The target is a DUF2344 domain-containing protein from a Tissierellia bacterium, and the sequence used may be a single domain of it. The binding site consists mainly of β-strands and adjoining loops, where hydrophobic side chains lie among polar and charged ones. The binder is a nanobody (VHH) of 114 residues. Both chains are numbered sequentially, without an antibody numbering scheme.

Target sequence: MNVRLRFEKLGVMQFLSHLEVLKTWEQIFRREQIPMIYSEGFNPRPKMNFALPLAVGIQALHDYLEVEVEDGFDIDRFLTMDMPPGLKVTEAKVVEDSKALMAFVSSADFLITGDLEALKEGLSRDELLFRKHTKKGERIKDAKPLIIDYKINPDYLWVHLKAGSVDNLKPTDLLSTLVAEPKDVFDYEIIRIDVYDETGRSLWLR

Starting nanobody: QVQLVESGGGLVQAEGSLRLSCLVSGDIFSIALWGWYRQAPGKQREFVARILISGSTKYADSVRGRFTISKDNSKKTLYLQMGSLQPEDTAVYYCRLVGRREYWGQGTQVTVSS

Modelled complex:
Amino acid sequence: MNVRLRFEKLGVMQFLSHLEVLKTWEQIFRREQIPMIYSEGFNPRPKMNFALPLAVGIQALHDYLEVEVEDGFDIDRFLTMDMPPGLKVTEAKVVEDSKALMAFVSSADFLITGDLEALKEGLSRDELLFRKHTKKGERIKDAKPLIIDYKINPDYLWVHLKAGSVDNLKPTDLLSTLVAEPKDVFDYEIIRIDVYDETGRSLWLR
Amino acid sequence: QVQLVESGGGLVQAEGSLRLSCLVSGDIFSIALWGWYRQAPGKQREFVARILISGSTKYADSVRGRFTISKDNSKKTLYLQMGSLQPEDTAVYYCRLVGRREYWGQGTQVTVSS
Repeated sequence: MNVRLRFEKLGVMQFLSHLEVLKTWEQIFRREQIPMIYSEGFNPRPKMNFALPLAVGIQALHDYLEVEVEDGFDIDRFLTMDMPPGLKVTEAKVVEDSKALMAFVSSADFLITGDLEALKEGLSRDELLFRKHTKKGERIKDAKPLIIDYKINPDYLWVHLKAGSVDNLKPTDLLSTLVAEPKDVFDYEIIRIDVYDETGRSLWLR
Repeated sequence: QVQLVESGGGLVQAEGSLRLSCLVSGDIFSIALWGWYRQAPGKQREFVARILISGSTKYADSVRGRFTISKDNSKKTLYLQMGSLQPEDTAVYYCRLVGRREYWGQGTQVTVSS
């Protein structure tokens, strides 16, 4: 059976790479003796799919992982696992669709804090150019068309960004277009609020 | 649904202290930012303090060192400890929560007499 987990990633967990996060989840499921279904072949792996890569320096309030487990497993056990500080499963549900969870992702929103006055002028510019490493080498990309919406307040910046396999803007790449120097990006705290499908609905409700 | 009820306001003399509370009903796990705003008569609502789900805090310059924000997740309560109060701190104080949506309380009056 397929189970969708909603989880948070906070604090020091933000400093793990996506591969380190994947290995952390695998170790937790093994220690907790979760009856994971494994892929076939020479090097079987537990069947796990994240909605989005978990980038370094980004915390998450609502993120999503789908796993395949043996039928009849009590999924409420996911809510009681012994988790490292900053990682927690907050909800679990059985889902019928076995398609890769990432295929449904269209956008995500973020809460950004720090020196917001330094960002205001940049957010009004017509182009926000940044360097993106691709398989074909470095490319210059414009962040502006990838910003769906934003709201700036004295205590936070909220941004709604394209996300997923078709179009994707990382909030760290957005910030790199707005700050005076590249190192200034690290002075901001970034929390992913939720992940949305093409209709703007939370992936939890899909 | 998230609802907010502020309490702890009142009349206090200059240099006095007050502790504001904001009781939250509903699911706090959808909230990334807890904050306090205030509005004096004839002025725009202004930022006072906020605390993120990570525990990170920020204060307006006018209250830094005098006010302390904190939260207690088990009690679903946000606090603002206000010390060294001055007449300029007289305002309606509002609790604010931010996640996918913003939520505002009804406000609590703080009056600081000289």

Every structure and effect reported here comes from computational prediction rather than measurement. Each variant carries one edit and is compared with the best design so far.

In the starting model, the binder's L33 (CDR1) and V98 (CDR3) rest against target L111 and Y156. CDR2 lies along target L10, T113, E189 and I191, while the framework residues Y37 and F47 meet target D155. CDR3 also reaches target K151, D155, Y196 and G200.

The first variant carries A32L in CDR1, where the alanine only grazes target L61, L111, I191 and I193. It is predicted to bind much more weakly and is set aside. The leucine packs against L61, L111 and I193, and binder S30 gains a hydrogen bond to target H62, but binder L52 loses its packing on I191 and binder R100 its packing on Y196. Although leucine suits these hydrophobic neighbours chemically, its bulk probably displaces the surrounding loops.

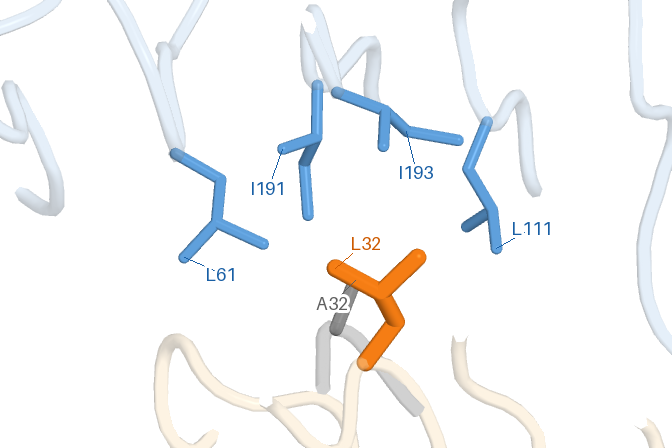
A32L beside target L61, L111, I191 and I193, with the old side chain in gray, the new one in orange and target residues in blue. The close-ups each come from a single predicted structure, whose polar contacts are dashed; some don't hold up in repeat predictions, and the text doesn't count them.

S54K changes a CDR2 serine that hydrogen-bonds to target E189. Predicted binding is far weaker, and the serine stays. A lysine might seem a natural partner for glutamate, but this one forms no salt bridge and merely brushes target L10, G11 and Q59. Binder K58 gains a hydrogen bond to the backbone of target P154. The likely problem is reach: a short hydroxyl side chain meets E189, whereas the long lysine carries its charge elsewhere.

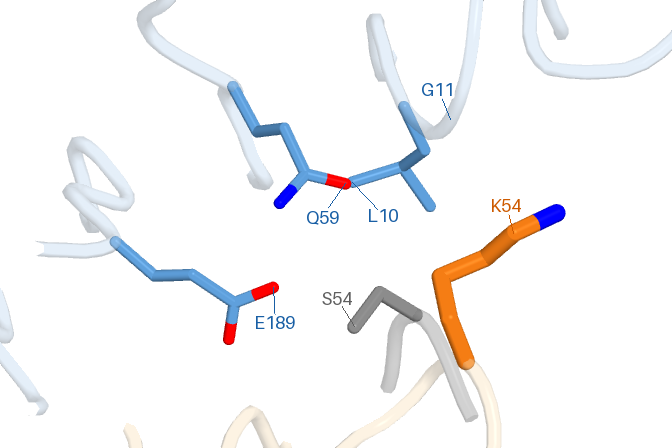
S54K with target L10, G11, Q59 and E189.

F29S replaces a CDR1 phenylalanine that makes only slight contact with target L61 and H62. This variant is predicted to bind more tightly and becomes the best design so far. The backbone of S29 hydrogen-bonds to H62, as does binder S30. Binder A32 now packs on target I191, and binder R100 hydrogen-bonds to target Y196. Since the serine side chain makes no specific contact, the benefit may come from removing a little-used ring and letting CDR1 settle against the target.

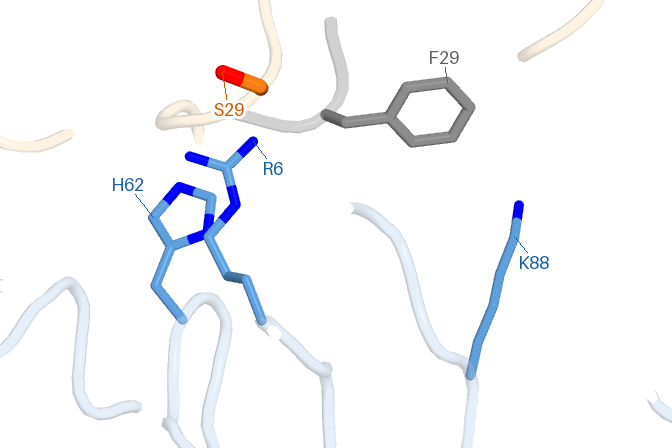
F29S with target R6, H62 and K88.

In CDR3, G99Y puts an aromatic ring in place of a glycine that lies in light contact with target W158 and I193. The variant is predicted to bind much more weakly and is not kept. The tyrosine packs on and hydrogen-bonds to target H62, but binder S29 and S30 both lose their bonds to that histidine, and A32 leaves I191. S30 turns to target E8 and L61, and binder R50 packs on D155. The ring appears to make its contacts at the expense of CDR1.

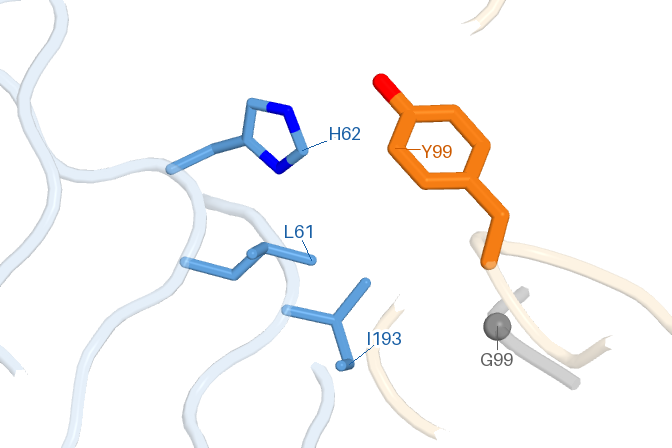
G99Y with target L61, H62 and I193.

The neighbouring edit R100Y replaces an arginine that packs on and hydrogen-bonds to target Y196. Predicted binding is about the same, so the arginine is retained. The tyrosine hydrogen-bonds to target H62 and D194 and packs against both, as well as I193, while binder S30 loses its bond to H62. One set of contacts seems to substitute for another, perhaps because both side chains combine a broad packing surface with a polar tip.

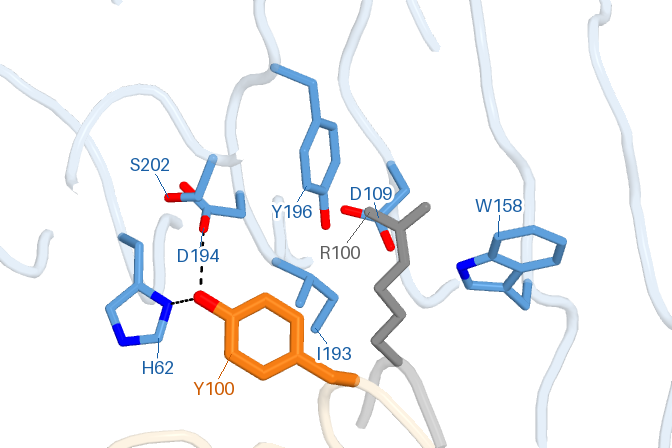
R100Y with target H62, D109, W158, I193, D194, Y196 and S202.

I53L exchanges one isomer for another in CDR2, where the isoleucine sits against target L10 and L61. The prediction is for much weaker binding, and the edit is dropped. Leucine touches the same two residues and nothing changes elsewhere, so the contacts do not explain the result. The branch point of isoleucine, close to the backbone, may matter for fit or loop shape.

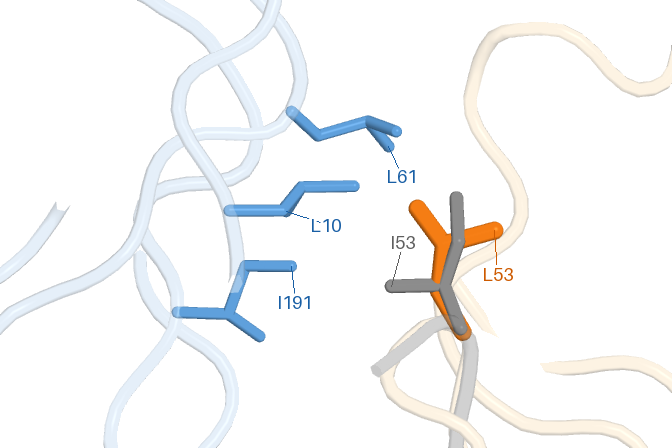
I53L with target L10, L61 and I191.

R101G removes a CDR3 arginine that has no stable contact with the target. Predicted binding is essentially unchanged, and the edit is not carried forward. The glycine makes no stable contact either, which suggests that this side chain contributes little to the interface.

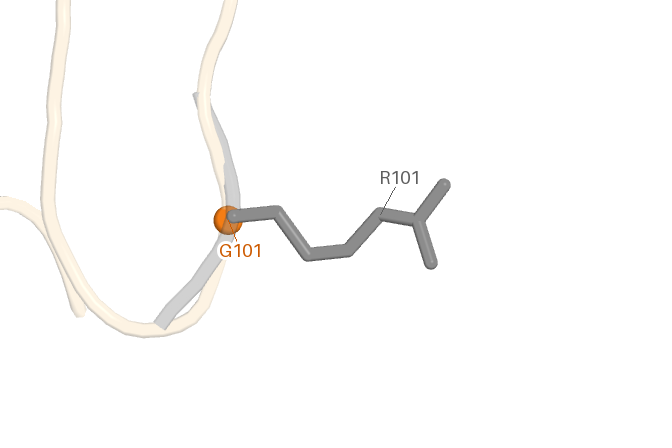
Close-up of R101G, with no target residue near enough to be drawn.

S30P alters the CDR1 serine that hydrogen-bonds to target H62. It is predicted to bind more weakly, so S30 remains. Proline packs on target L61 and H62, but the backbone bond from binder S29 to H62 disappears too. Binder R100 leaves Y196, packing on H62 and forming a salt bridge with target D194. Proline cannot donate a hydrogen bond and restricts the backbone, and either property could unsettle this part of CDR1.

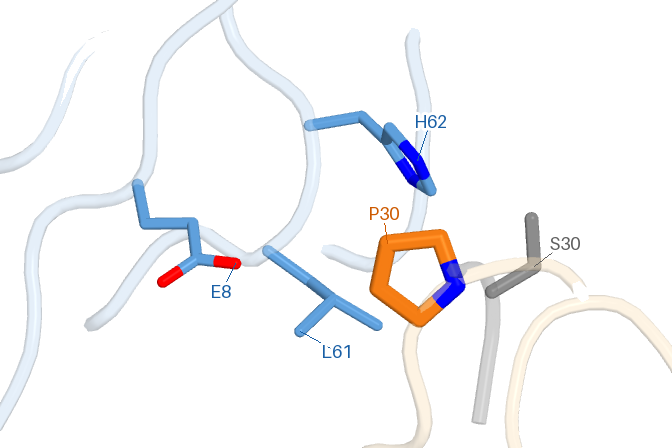
S30P with target E8, L61 and H62.

V98L lengthens a CDR3 valine that rests on target L111 and Y156. Weaker binding is predicted, and the valine is kept. Leucine contacts the same pair, but binder A32 loses I191, and binder R100 exchanges Y196 for a salt bridge with D194. Binder K58 gains a bond to the P154 backbone. The extra carbon probably shifts neighbouring residues without finding a new partner of its own.

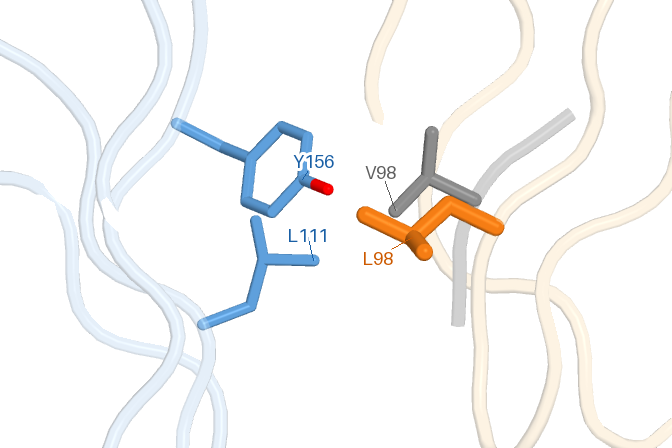
V98L with target L111 and Y156.

R96L replaces a CDR3 arginine that forms a salt bridge with target D155 and packs on target Y156. The variant is predicted to bind more tightly and becomes the best design so far, now carrying F29S and R96L. The leucine itself has no stable target contact. Binder E102 gains packing on Y156 and binder R100 on W158, while V98 loses contact with L111. The effect is probably indirect, with the shorter, uncharged side chain allowing CDR3 to lie better against the two aromatic residues. The salt bridge may have been worth little, since such pairs cost desolvation and binder Y37 already hydrogen-bonds to D155.

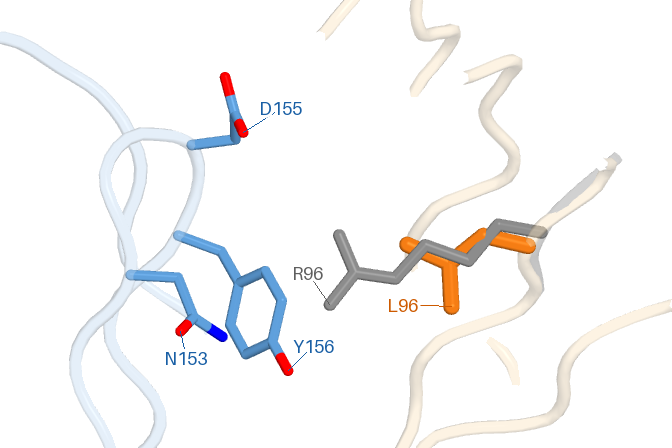
R96L with target N153, D155 and Y156.

G99Y is next tested on this background, in which the glycine still grazes target W158 and I193. Predicted binding is far weaker, and the edit is discarded. The tyrosine packs on target H62, and binder S29 and S30 again lose their bonds to it, with S30 moving to E8 and L61. Binder A32 loses L111, and R100 gains a salt bridge with D194. The apparent competition with CDR1 thus occurs with either arginine or leucine at position 96.

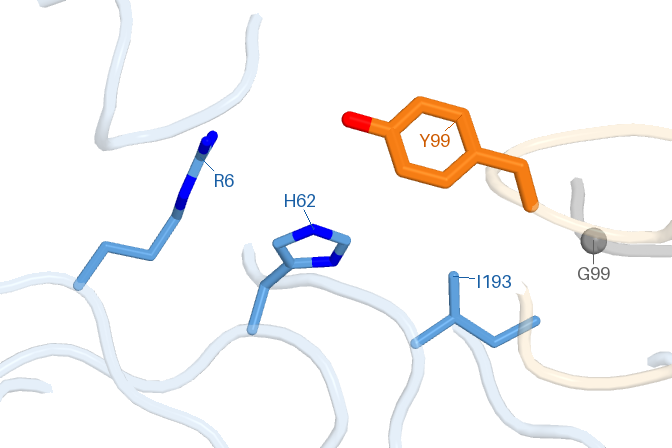
G99Y with target R6, H62 and I193.

G99N places a smaller, polar side chain at the same glycine, next to target W158 and I193. It too is predicted to bind much more weakly and is not adopted. Asparagine touches those residues as lightly as glycine does, while binder S30 loses its bond to H62 and A32 its packing on I191. The difficulty therefore seems to extend beyond aromatic bulk.

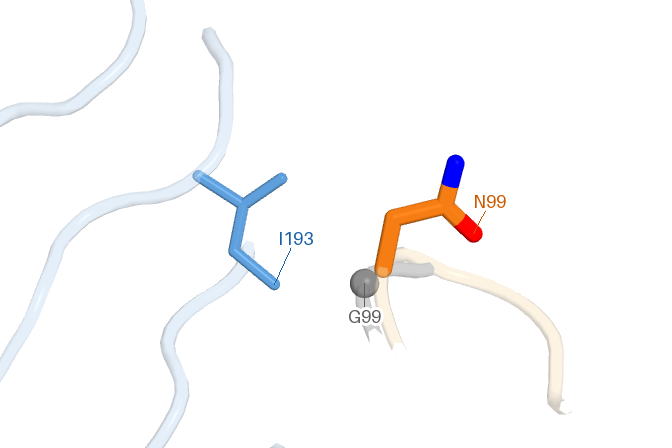
G99N with target I193.

S29F restores the original phenylalanine in place of the serine whose backbone bonds to target H62. The reversion is predicted to bind more weakly, and S29 stays. The backbone hydrogen bond survives, but binder A32 no longer packs on target I191. That bond alone therefore cannot account for the preference for serine. A better explanation may be the seating of CDR1, since the A32 contact accompanies serine in both comparisons.

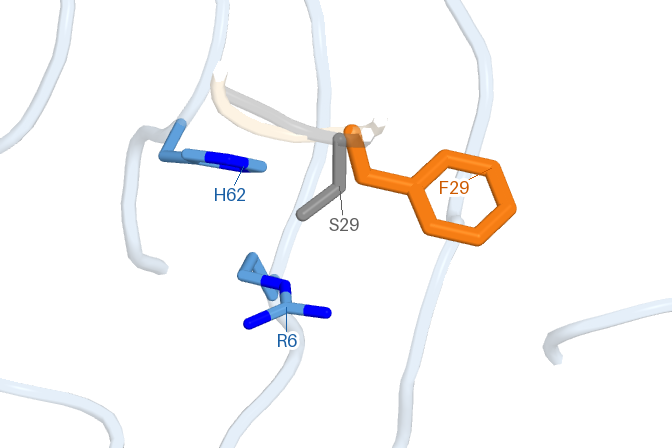
S29F with target R6 and H62.

R50S shortens a CDR2 arginine that now only brushes target T113. Predicted binding stays about level, and the arginine remains. The serine packs on target D155, binder F47 gains contact with target P154, and binder K58 hydrogen-bonds to the backbones of target G114 and P154. Binder R100 loses its packing on W158. The changes appear to balance, suggesting that position 50 needs neither a long side chain nor a charge.

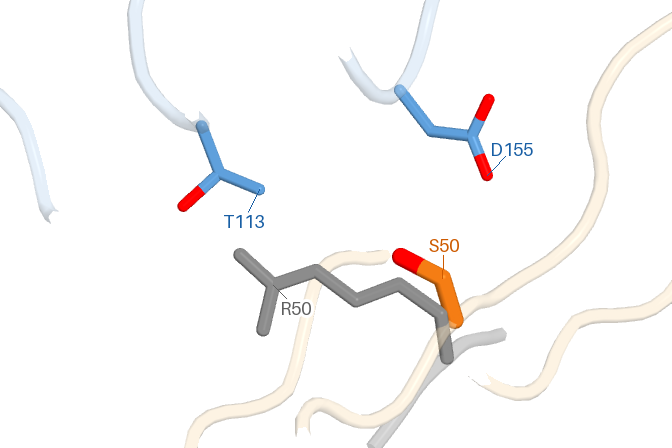
R50S with target T113 and D155.

G99S adds only a small hydroxyl side chain to the glycine near target W158 and I193. Much weaker binding is predicted, and the glycine is retained. The serine lightly touches target L61, H62 and I193, while binder S29 and S30 lose their bonds to H62 and A32 loses I191. New contacts from binder R50 to D155, K58 to P154 and V98 to L111 do not compensate. Tyrosine, asparagine and serine all disturb CDR1, so position 99 probably lacks room for a side chain or needs a backbone conformation that favors glycine.

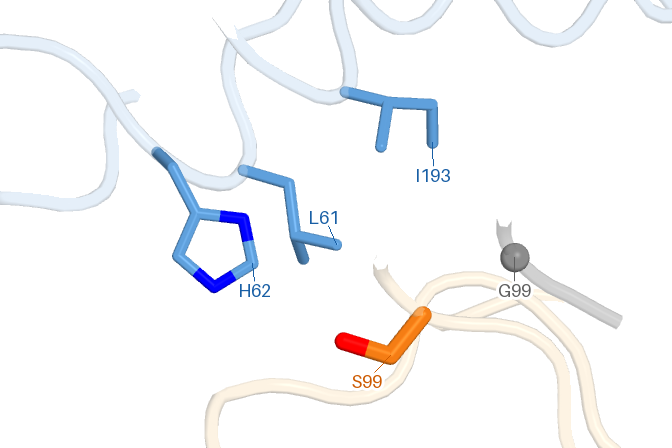
G99S with target L61, H62 and I193.

L52P changes a CDR2 leucine that packs across target T113, E189 and I191. This variant is predicted to bind more weakly and is set aside. Proline makes no stable target contact, and binder A32 loses I191. Binder S54 leaves E189 to hydrogen-bond with target Q59 and the backbone of G11. The edit likely both removes a useful packing surface and reshapes the loop.

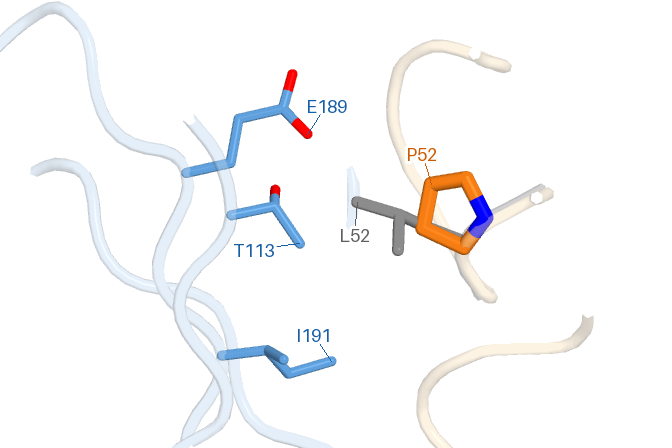
L52P with target T113, E189 and I191.

The best design overall carries F29S and R96L. It is predicted to bind much more tightly than the starting nanobody, and its interface is modelled with confidence.

Final nanobody: QVQLVESGGGLVQAEGSLRLSCLVSGDISSIALWGWYRQAPGKQREFVARILISGSTKYADSVRGRFTISKDNSKKTLYLQMGSLQPEDTAVYYCLLVGRREYWGQGTQVTVSS

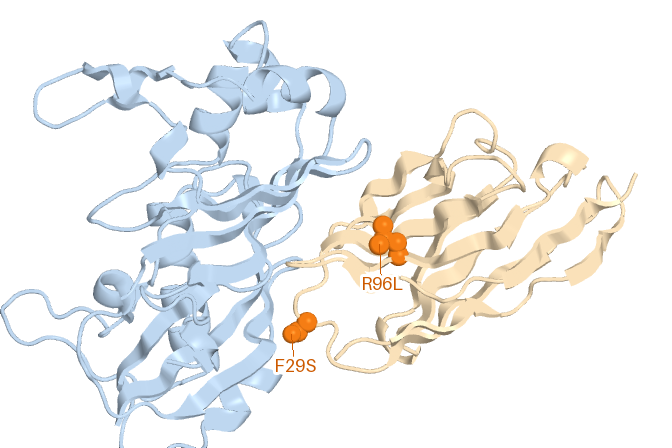
The whole final complex, with the target in pale blue, the binder in pale orange and the side chains that differ from the start as orange spheres.

The predictions favor a binder that covers the target's hydrophobic residues with closely fitting side chains. These are a small alanine at binder position 32 against L111 and I191, leucine at 52 across T113, E189 and I191, isoleucine at 53 against L10, L61 and I191, and valine at 98 against Y156. Short polar residues suit the surrounding sites, with binder S29 and S30 beside target H62 and S54 bonding to E189. In CDR3, glycine is strongly favored at 99, and leucine is preferred to arginine at 96. Binder L33 on L111 and Y156, Y37 and F47 on D155, S56 on E189, and E102 on K151, N153 and Y156 also carry the modelled interface, although no variant tests them.

Positions 50, 100 and 101 tolerate the one substitution tried at each. The predictions argue against added bulk at 29, 32, 98 and 99, leucine at 53, lysine at 54, and proline at 30 or 52. On this surface, they favor keeping the three loops seated together over adding an individual contact or salt bridge.